User: The target is bacterial glutamate racemase.

Target sequence: MKDPKAPIGVFDSGVGGLTVLKALRRLLPREEFLYFGDTARVPYGGKPLAMVRRFAWEIAGFLLRQGVKAIVVACNTASSAALPDLAEDLSVPVFGVVEPAARAARGFRKVGLIGTQATVESGAYPRYVDLAWAKACPLFVPLVEEGLWDDPVALLVARHYLEDAPKDLEALILGCTHYPFLKGAIGAVLPGVALLDSAELTAQEVARALEAEGLLNPEGRGRTFHLVTGDPEAYRALAERLGERVEAVRRVSLEEL

Starting nanobody sequence: AVQLQASGGGFVQPGGSLRLSCAASGFPISKGFMNWFRQAPGKEREFVSEIFPKIGDAYYADSVKGRFTISRDNSKNTVYLQMNSLRAEDTATYYCAKFGYDRELNDIVYYWGQGTQVTVSS

Here is the predicted structure of the unmutated complex.
Amino acid sequence: MKDPKAPIGVFDSGVGGLTVLKALRRLLPREEFLYFGDTARVPYGGKPLAMVRRFAWEIAGFLLRQGVKAIVVACNTASSAALPDLAEDLSVPVFGVVEPAARAARGFRKVGLIGTQATVESGAYPRYVDLAWAKACPLFVPLVEEGLWDDPVALLVARHYLEDAPKDLEALILGCTHYPFLKGAIGAVLPGVALLDSAELTAQEVARALEAEGLLNPEGRGRTFHLVTGDPEAYRALAERLGERVEAVRRVSLEEL
Amino acid sequence: AVQLQASGGGFVQPGGSLRLSCAASGFPISKGFMNWFRQAPGKEREFVSEIFPKIGDAYYADSVKGRFTISRDNSKNTVYLQMNSLRAEDTATYYCAKFGYDRELNDIVYYWGQGTQVTVSS
């Protein structure tokens, strides 16, 4: 069933997973991608994990019908809710964003986590790494989606969330795919703290695993096809604000899932 | 092969109760998204309830919330639907279903059982 020429499916609740896609395209420039944004049901971070888990299974089924050779769950909330179970069920490789970041964090003695409420409460990261501190930062996603990561308001919000972080913190896991846009503000509040970006670490794991299984596509054209459940024009505008050029985006109705 | 056998239907007066059972074989129900659907004559099959794998969170259609309870017994590999405060509009054939991965289709689909009839009338 595994065709090396088939695309890699990448899904997220919205635009945050584009950070993972960008890292994947940099490491795997010839691969073809289907990027699926579940924008009609965003945000995932405030929903019960059981509901997000069902969404991940629905989207996985849709991506399998499109013929993908692998699935990347590019959402921290969805990864927390659905993995490892989704990976154990499916015949294609399935990757998430939690385990790669947590594994990298083991190189540090004092590690913190920031993420959505759902991610922090899920217990997904503590399975892999001892956390000295964890904080839900629900205003960060709206800031990024409004394009405000360089605005003074981003620094004020980062100071608000991070002011009680341990002073001896060595590393901070950016446990949401939007948060890398805020590295400037976060770094200003926490100088000297290593900011662990799960997008890069996940992309490295995907590349390694696909190579080991003989699933890389050396003949690919490096195209990405965008699929969303909400308004395609709203998605395009937001993705372009985040630096992603979207030439075509197609709507997928929830009934198709 | 996945097989689902629903039972426990019958006649009941409005306000009465019934308990439906769904015996499953070919997979452990603790790992499945297990469902009840119903279909009244001339209507499309509609969602009634779902119990999720592992933790066992349950979800209900608005029309049955507070009246119906889905549960499971992993040792008997059986899912139940306790239906209380039954109404005439609950009259339908009730189906047990599994939502899951099918390796031959390479897809996530519903597996359907045979239905059991529930009739609510005075």

Model: Every structure and binding effect discussed here is computed, not measured.

User: Numbering each chain sequentially, what does F33V+F99L do in the binder's CDR1 and CDR3?

Model: It is predicted to impair binding. Both changes trade an aromatic ring for a smaller aliphatic side chain. Neither design can be placed reliably on the target, so contacts cannot explain the decline. The starting design remains the current lead.

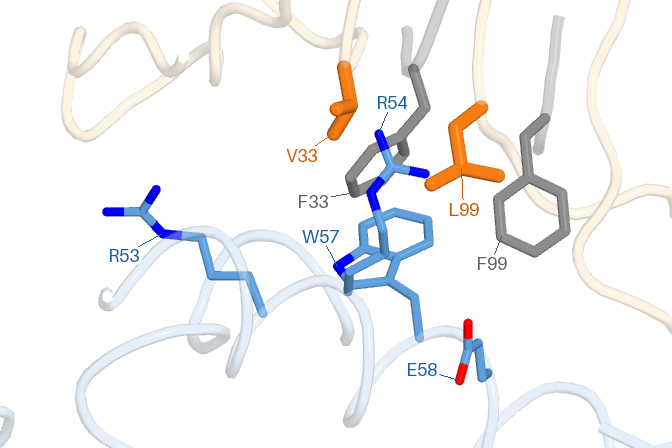
F33V+F99L is shown with target Arg53, Arg54, Trp57 and Glu58, with old side chains in gray, new ones in orange and target residues in blue. In every panel, a dashed line is a polar contact in that particular model; the description keeps to bonds found in a majority of the models.

User: What about F33Q+K54I, in CDR1 and CDR2?

Model: Computed binding goes down. Binder Phe33 becomes a polar amide, while Lys54 gives up its positive charge for a branched hydrocarbon. The binding mode is still uncertain, and the two effects cannot be separated.

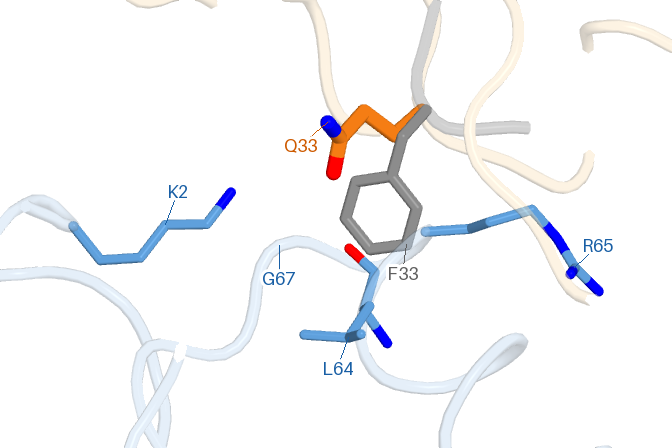
F33Q is shown with target Lys2, Leu64, Arg65 and Gly67, with the old binder laid onto the new pose.

User: And Y101S, in CDR3?

Model: The predicted effect is negative. Serine keeps a hydroxyl at binder position 101 but lacks tyrosine's ring and reach. That suggests the larger side chain is useful, though neither design has a dependable pose to show how.

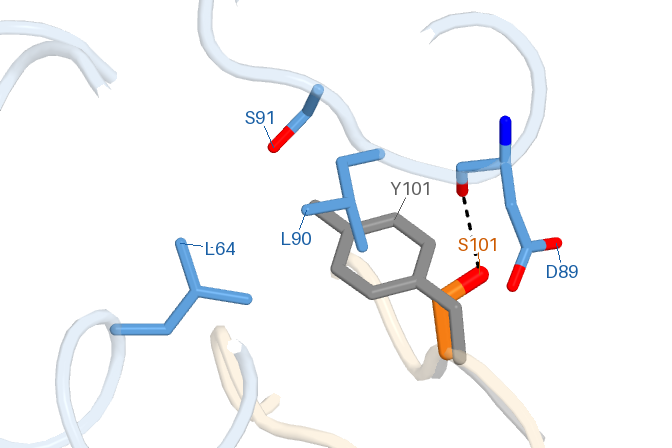
Y101S is shown with target Leu64, Asp89, Leu90 and Ser91.

User: How does I55V+E104R, in CDR2 and CDR3, fare?

Model: The modelled interface improves, and this candidate becomes the current lead. The binder now has a credible pose on a mostly helical patch of the target. One change trims a methyl group and the other reverses a charge, yet neither Val55 nor Arg104 touches the target consistently. The benefit may be indirect, and neither change can be credited alone. Both are carried forward.

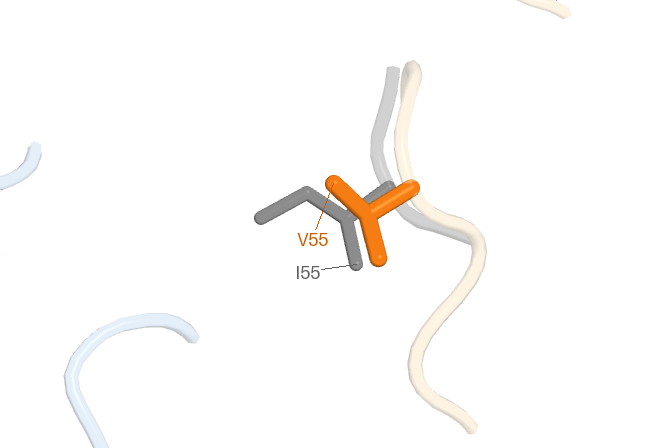
I55V is shown with no target residue close enough to be drawn.

User: What happens with D107W, in CDR3?

Model: Computed binding goes down sharply. In the current lead, binder Asp107 rests against target Arg65 and forms a salt bridge with it. With tryptophan, the binder no longer has a well-defined position. Losing the charge pair is a likely cause, and the added bulk may contribute.

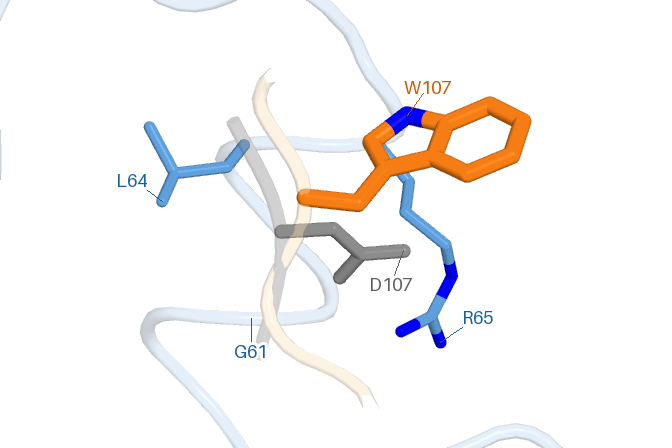
D107W is shown with target Gly61, Leu64 and Arg65.

User: What about Y101F+D107G, both in CDR3?

Model: The modelled interface deteriorates severely. Binder Tyr101 lies against target Leu64, Asp89 and Leu90 and hydrogen-bonds to Ser91, including its backbone. Phenylalanine keeps the ring but lacks the hydroxyl, while glycine removes the carboxylate that pairs with target Arg65. The pose becomes uncertain, and either loss could be responsible.

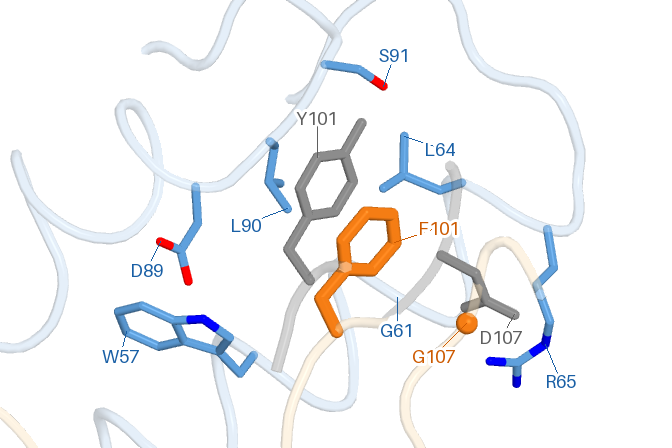
Y101F+D107G is shown with target residues including Leu64, Arg65, Asp89, Leu90 and Ser91.

User: And Y59F+D107G, in CDR2 and CDR3?

Model: This pair is predicted to impair binding greatly. Binder Tyr59 sits against target Ala50 and Met51, which phenylalanine could in principle also do, but the candidate has no reliable placement. Every candidate so far that replaces binder Asp107 fares badly, which points to its salt bridge without clearing Y59F.

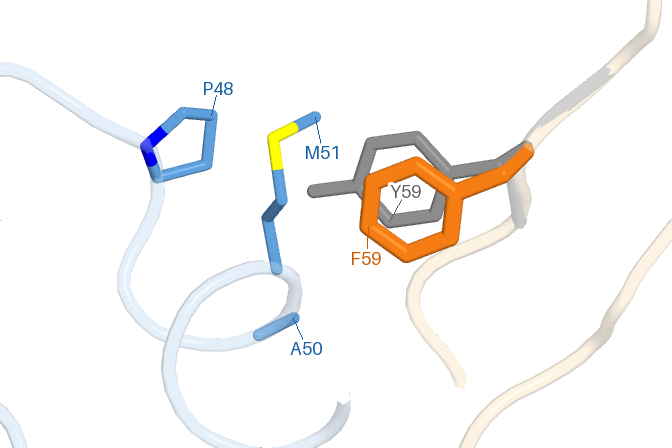
Y59F is shown with target Pro48, Ala50 and Met51, with the candidate laid onto the earlier design's pose.

User: What does R103L do in CDR3?

Model: Its predicted effect is strongly negative. Binder Arg103 only grazes target Asp89 and Ser91, yet leucine leaves the binding mode unresolved. Such light contact does not explain so large a drop. A positive charge may suit this acidic stretch of the target, or arginine may support the loop's shape.

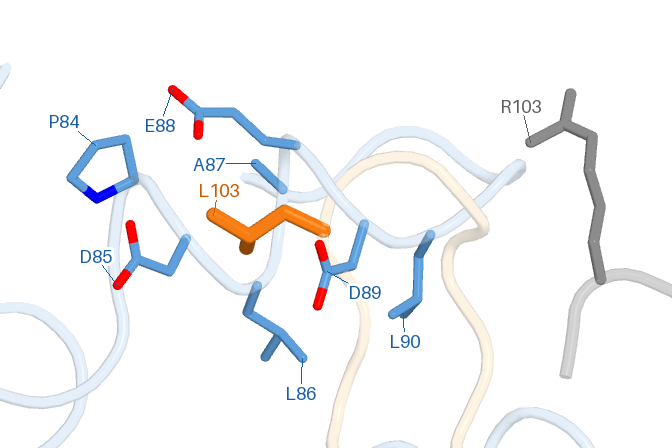
R103L is shown with target residues including Asp85, Glu88 and Asp89, with the candidate laid onto the earlier design's pose.

User: How about Y101L+I108K, in the same loop?

Model: Computed binding falls steeply. Binder Ile108 nestles against target Trp57, Ala60 and Gly61, a largely nonpolar surface where burying lysine's charge would probably be costly. Leucine at binder position 101 also cannot reproduce tyrosine's side-chain hydrogen bonding. No trustworthy pose remains, and the blame cannot be divided.

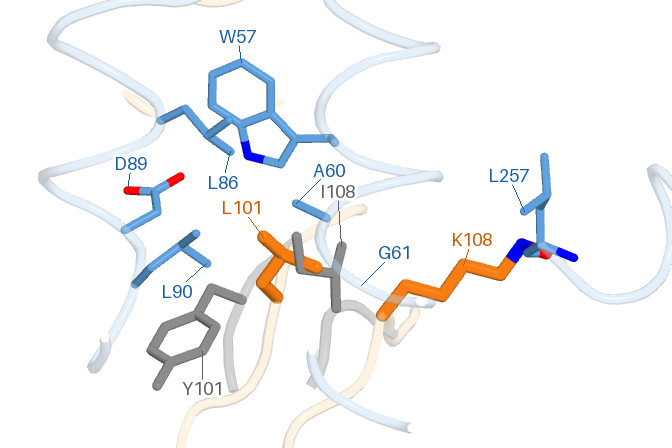
Y101L+I108K is shown with target residues including Trp57, Ala60, Gly61, Asp89 and Leu90.

User: What comes of F99E, in CDR3?

Model: The modelled interface deteriorates markedly. Binder Phe99 leans on target Arg54 and Glu58, whereas the glutamate candidate has no settled position. An acid might seem a good partner for the arginine, but it removes the ring's packing surface and may be repelled by target Glu58.

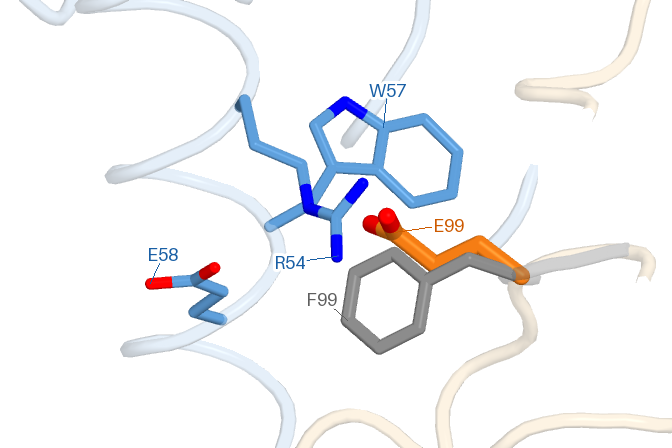
F99E is shown with target Arg54, Trp57 and Glu58, with the candidate laid onto the earlier design's pose.

User: And F33K, in CDR1?

Model: It is predicted to impair binding severely. Binder Phe33 fits against target Arg53, Arg54 and Trp57, and with lysine the pose becomes unreliable. An aromatic ring can lie against both arginine and tryptophan, while lysine probably brings like charges together. A need for the ring would also fit the earlier valine and glutamine candidates, though each carries a second change.

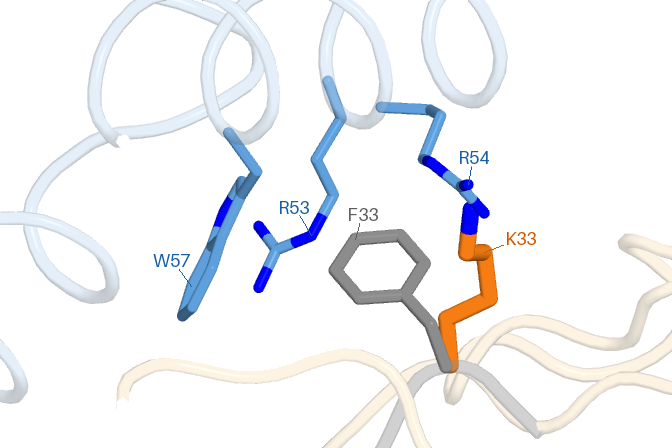
F33K is shown with target Arg53, Arg54 and Trp57, with the candidate laid onto the earlier design's pose.

User: What about R103H+Y110Q, both in CDR3?

Model: Computed binding goes down a long way. Binder Tyr110 hydrogen-bonds to target Arg54, and the shorter glutamine may not reach it. Histidine, meanwhile, is shorter than binder Arg103 and mostly neutral, at a position that brushes target Asp89 and Ser91. The candidate cannot be placed with confidence, and since position 103 is sensitive by itself, the cost of Y110Q is unknown.

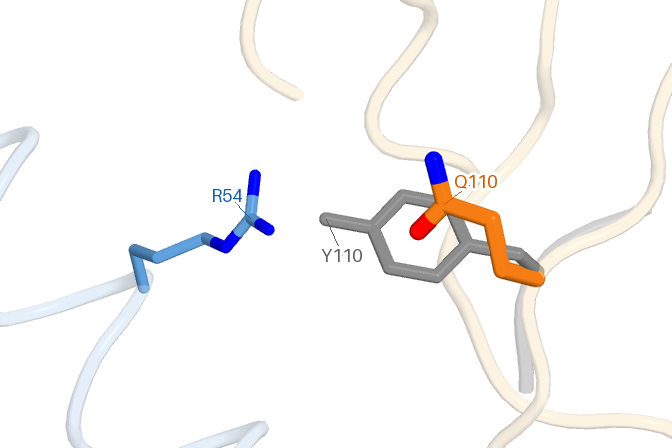
Y110Q is shown with target Arg54.

User: How does F99Y, in CDR3, fare?

Model: Computed binding goes up, making this candidate the current lead. Binder Tyr99 lies against target Arg54 and Glu58 just as phenylalanine does. No new hydrogen bond to the target appears, so the contacts leave the gain unexplained. Plausibly the hydroxyl suits these charged surroundings, while the ring preserves packing that glutamate and leucine cannot match.

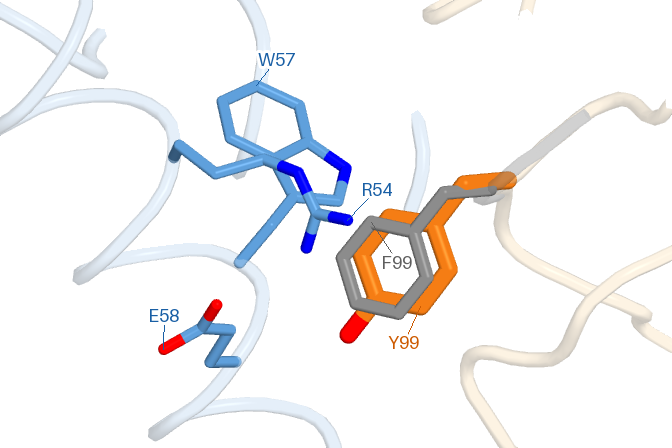
F99Y is shown with target Arg54, Trp57 and Glu58.

User: What does S30N do in CDR1?

Model: The predicted effect is essentially neutral. Neither serine nor asparagine at binder position 30 makes lasting contact with the target, which fits a polar swap having little influence. The current lead keeps Ser30.

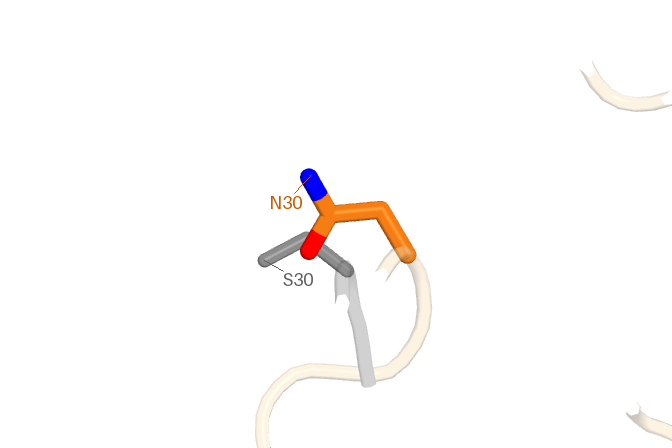
S30N is shown with no target residue near enough to be drawn.

User: And P53L, in CDR2?

Model: The modelled interface improves greatly, and this candidate takes over as the current lead. Neither proline nor leucine at binder position 53 steadily touches the target. The difference appears next door, where binder Phe52 leaves target Ala50 and Arg54 and settles against Arg53, Trp57 and Asp85. Proline restricts the backbone, so replacing it may let the loop seat that ring more favorably.

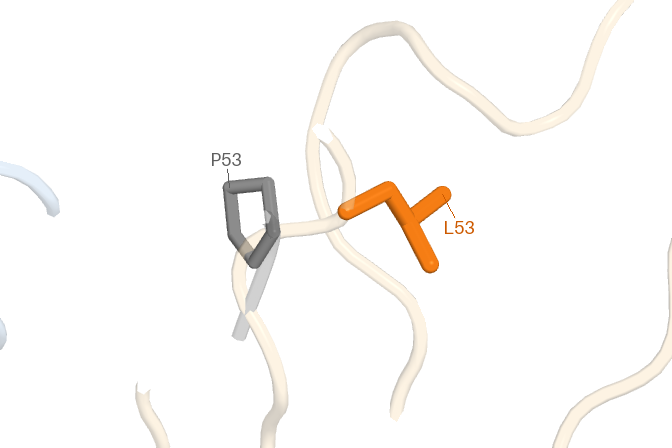
P53L is shown with no target residue close enough to be drawn.

User: What about I29S, in CDR1?

Model: Computed binding stays about the same. Binder position 29 has no consistent target contact with either residue, which may be why a switch from hydrophobic to small and polar is tolerated. The current lead keeps Ile29.

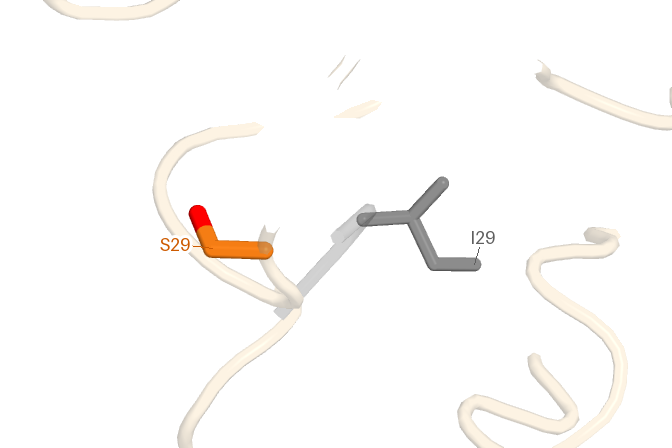
I29S is shown with the old binder laid onto the new pose and no target residue near enough to be drawn.

User: What happens with G100R, in CDR3?

Model: The predicted effect is strongly negative. Binder Gly100 has no steady contact with the target, yet arginine leaves the pose in doubt, so a lost contact at this position is not the explanation. Between binder Tyr99 and Tyr101, there may be no room for a long side chain, or the backbone may need glycine's flexibility.

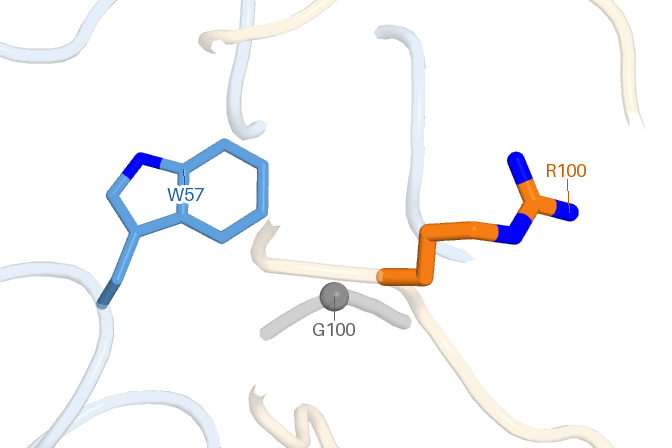
G100R is shown with target Trp57.

User: Which design is best overall?

Model: It is the current lead, carrying P53L+I55V+F99Y+E104R. Its predicted binding is far better than the starting design's, and its interface is modelled with confidence.

Final sequence: AVQLQASGGGFVQPGGSLRLSCAASGFPISKGFMNWFRQAPGKEREFVSEIFLKVGDAYYADSVKGRFTISRDNSKNTVYLQMNSLRAEDTATYYCAKYGYDRRLNDIVYYWGQGTQVTVSS

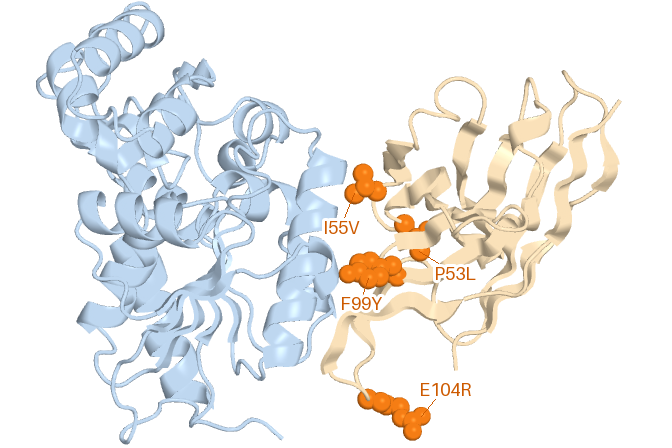
The whole final complex is shown with the target in pale blue, the binder in pale orange and the side chains that differ from the start as orange spheres.

User: What does this target want from a binder?

Model: The predictions favor aromatic side chains against the target helix bearing Arg53, Arg54 and Trp57. Binder Phe33, Phe52 and Tyr99 supply them, while Tyr59 covers target Ala50 and Met51. A hydrophobic residue suits binder position 108, where isoleucine meets target Trp57, Ala60, Gly61 and Leu90. Binder Tyr101 combines packing against target Leu64 and Leu90 with hydrogen bonds to Ser91.

Complementary charges accompany this packing in the model. Binder Asp107 pairs with target Arg65, and three salt bridges not tested individually join binder Glu50 to target Arg54, binder Asp57 to target Arg53, and binder Lys54 to target Asp85 and Glu88. Binder Asn106 and Tyr110 hydrogen-bond to target Ser91 and Arg54, respectively.

The predictions also favor binder Leu53, Gly100 and Arg103 despite their slight or absent contacts, so loop shape probably matters too. They argue against swapping the binder's packing residues for charged ones, shrinking its aromatic side chains, removing the acid at 107 or crowding position 100.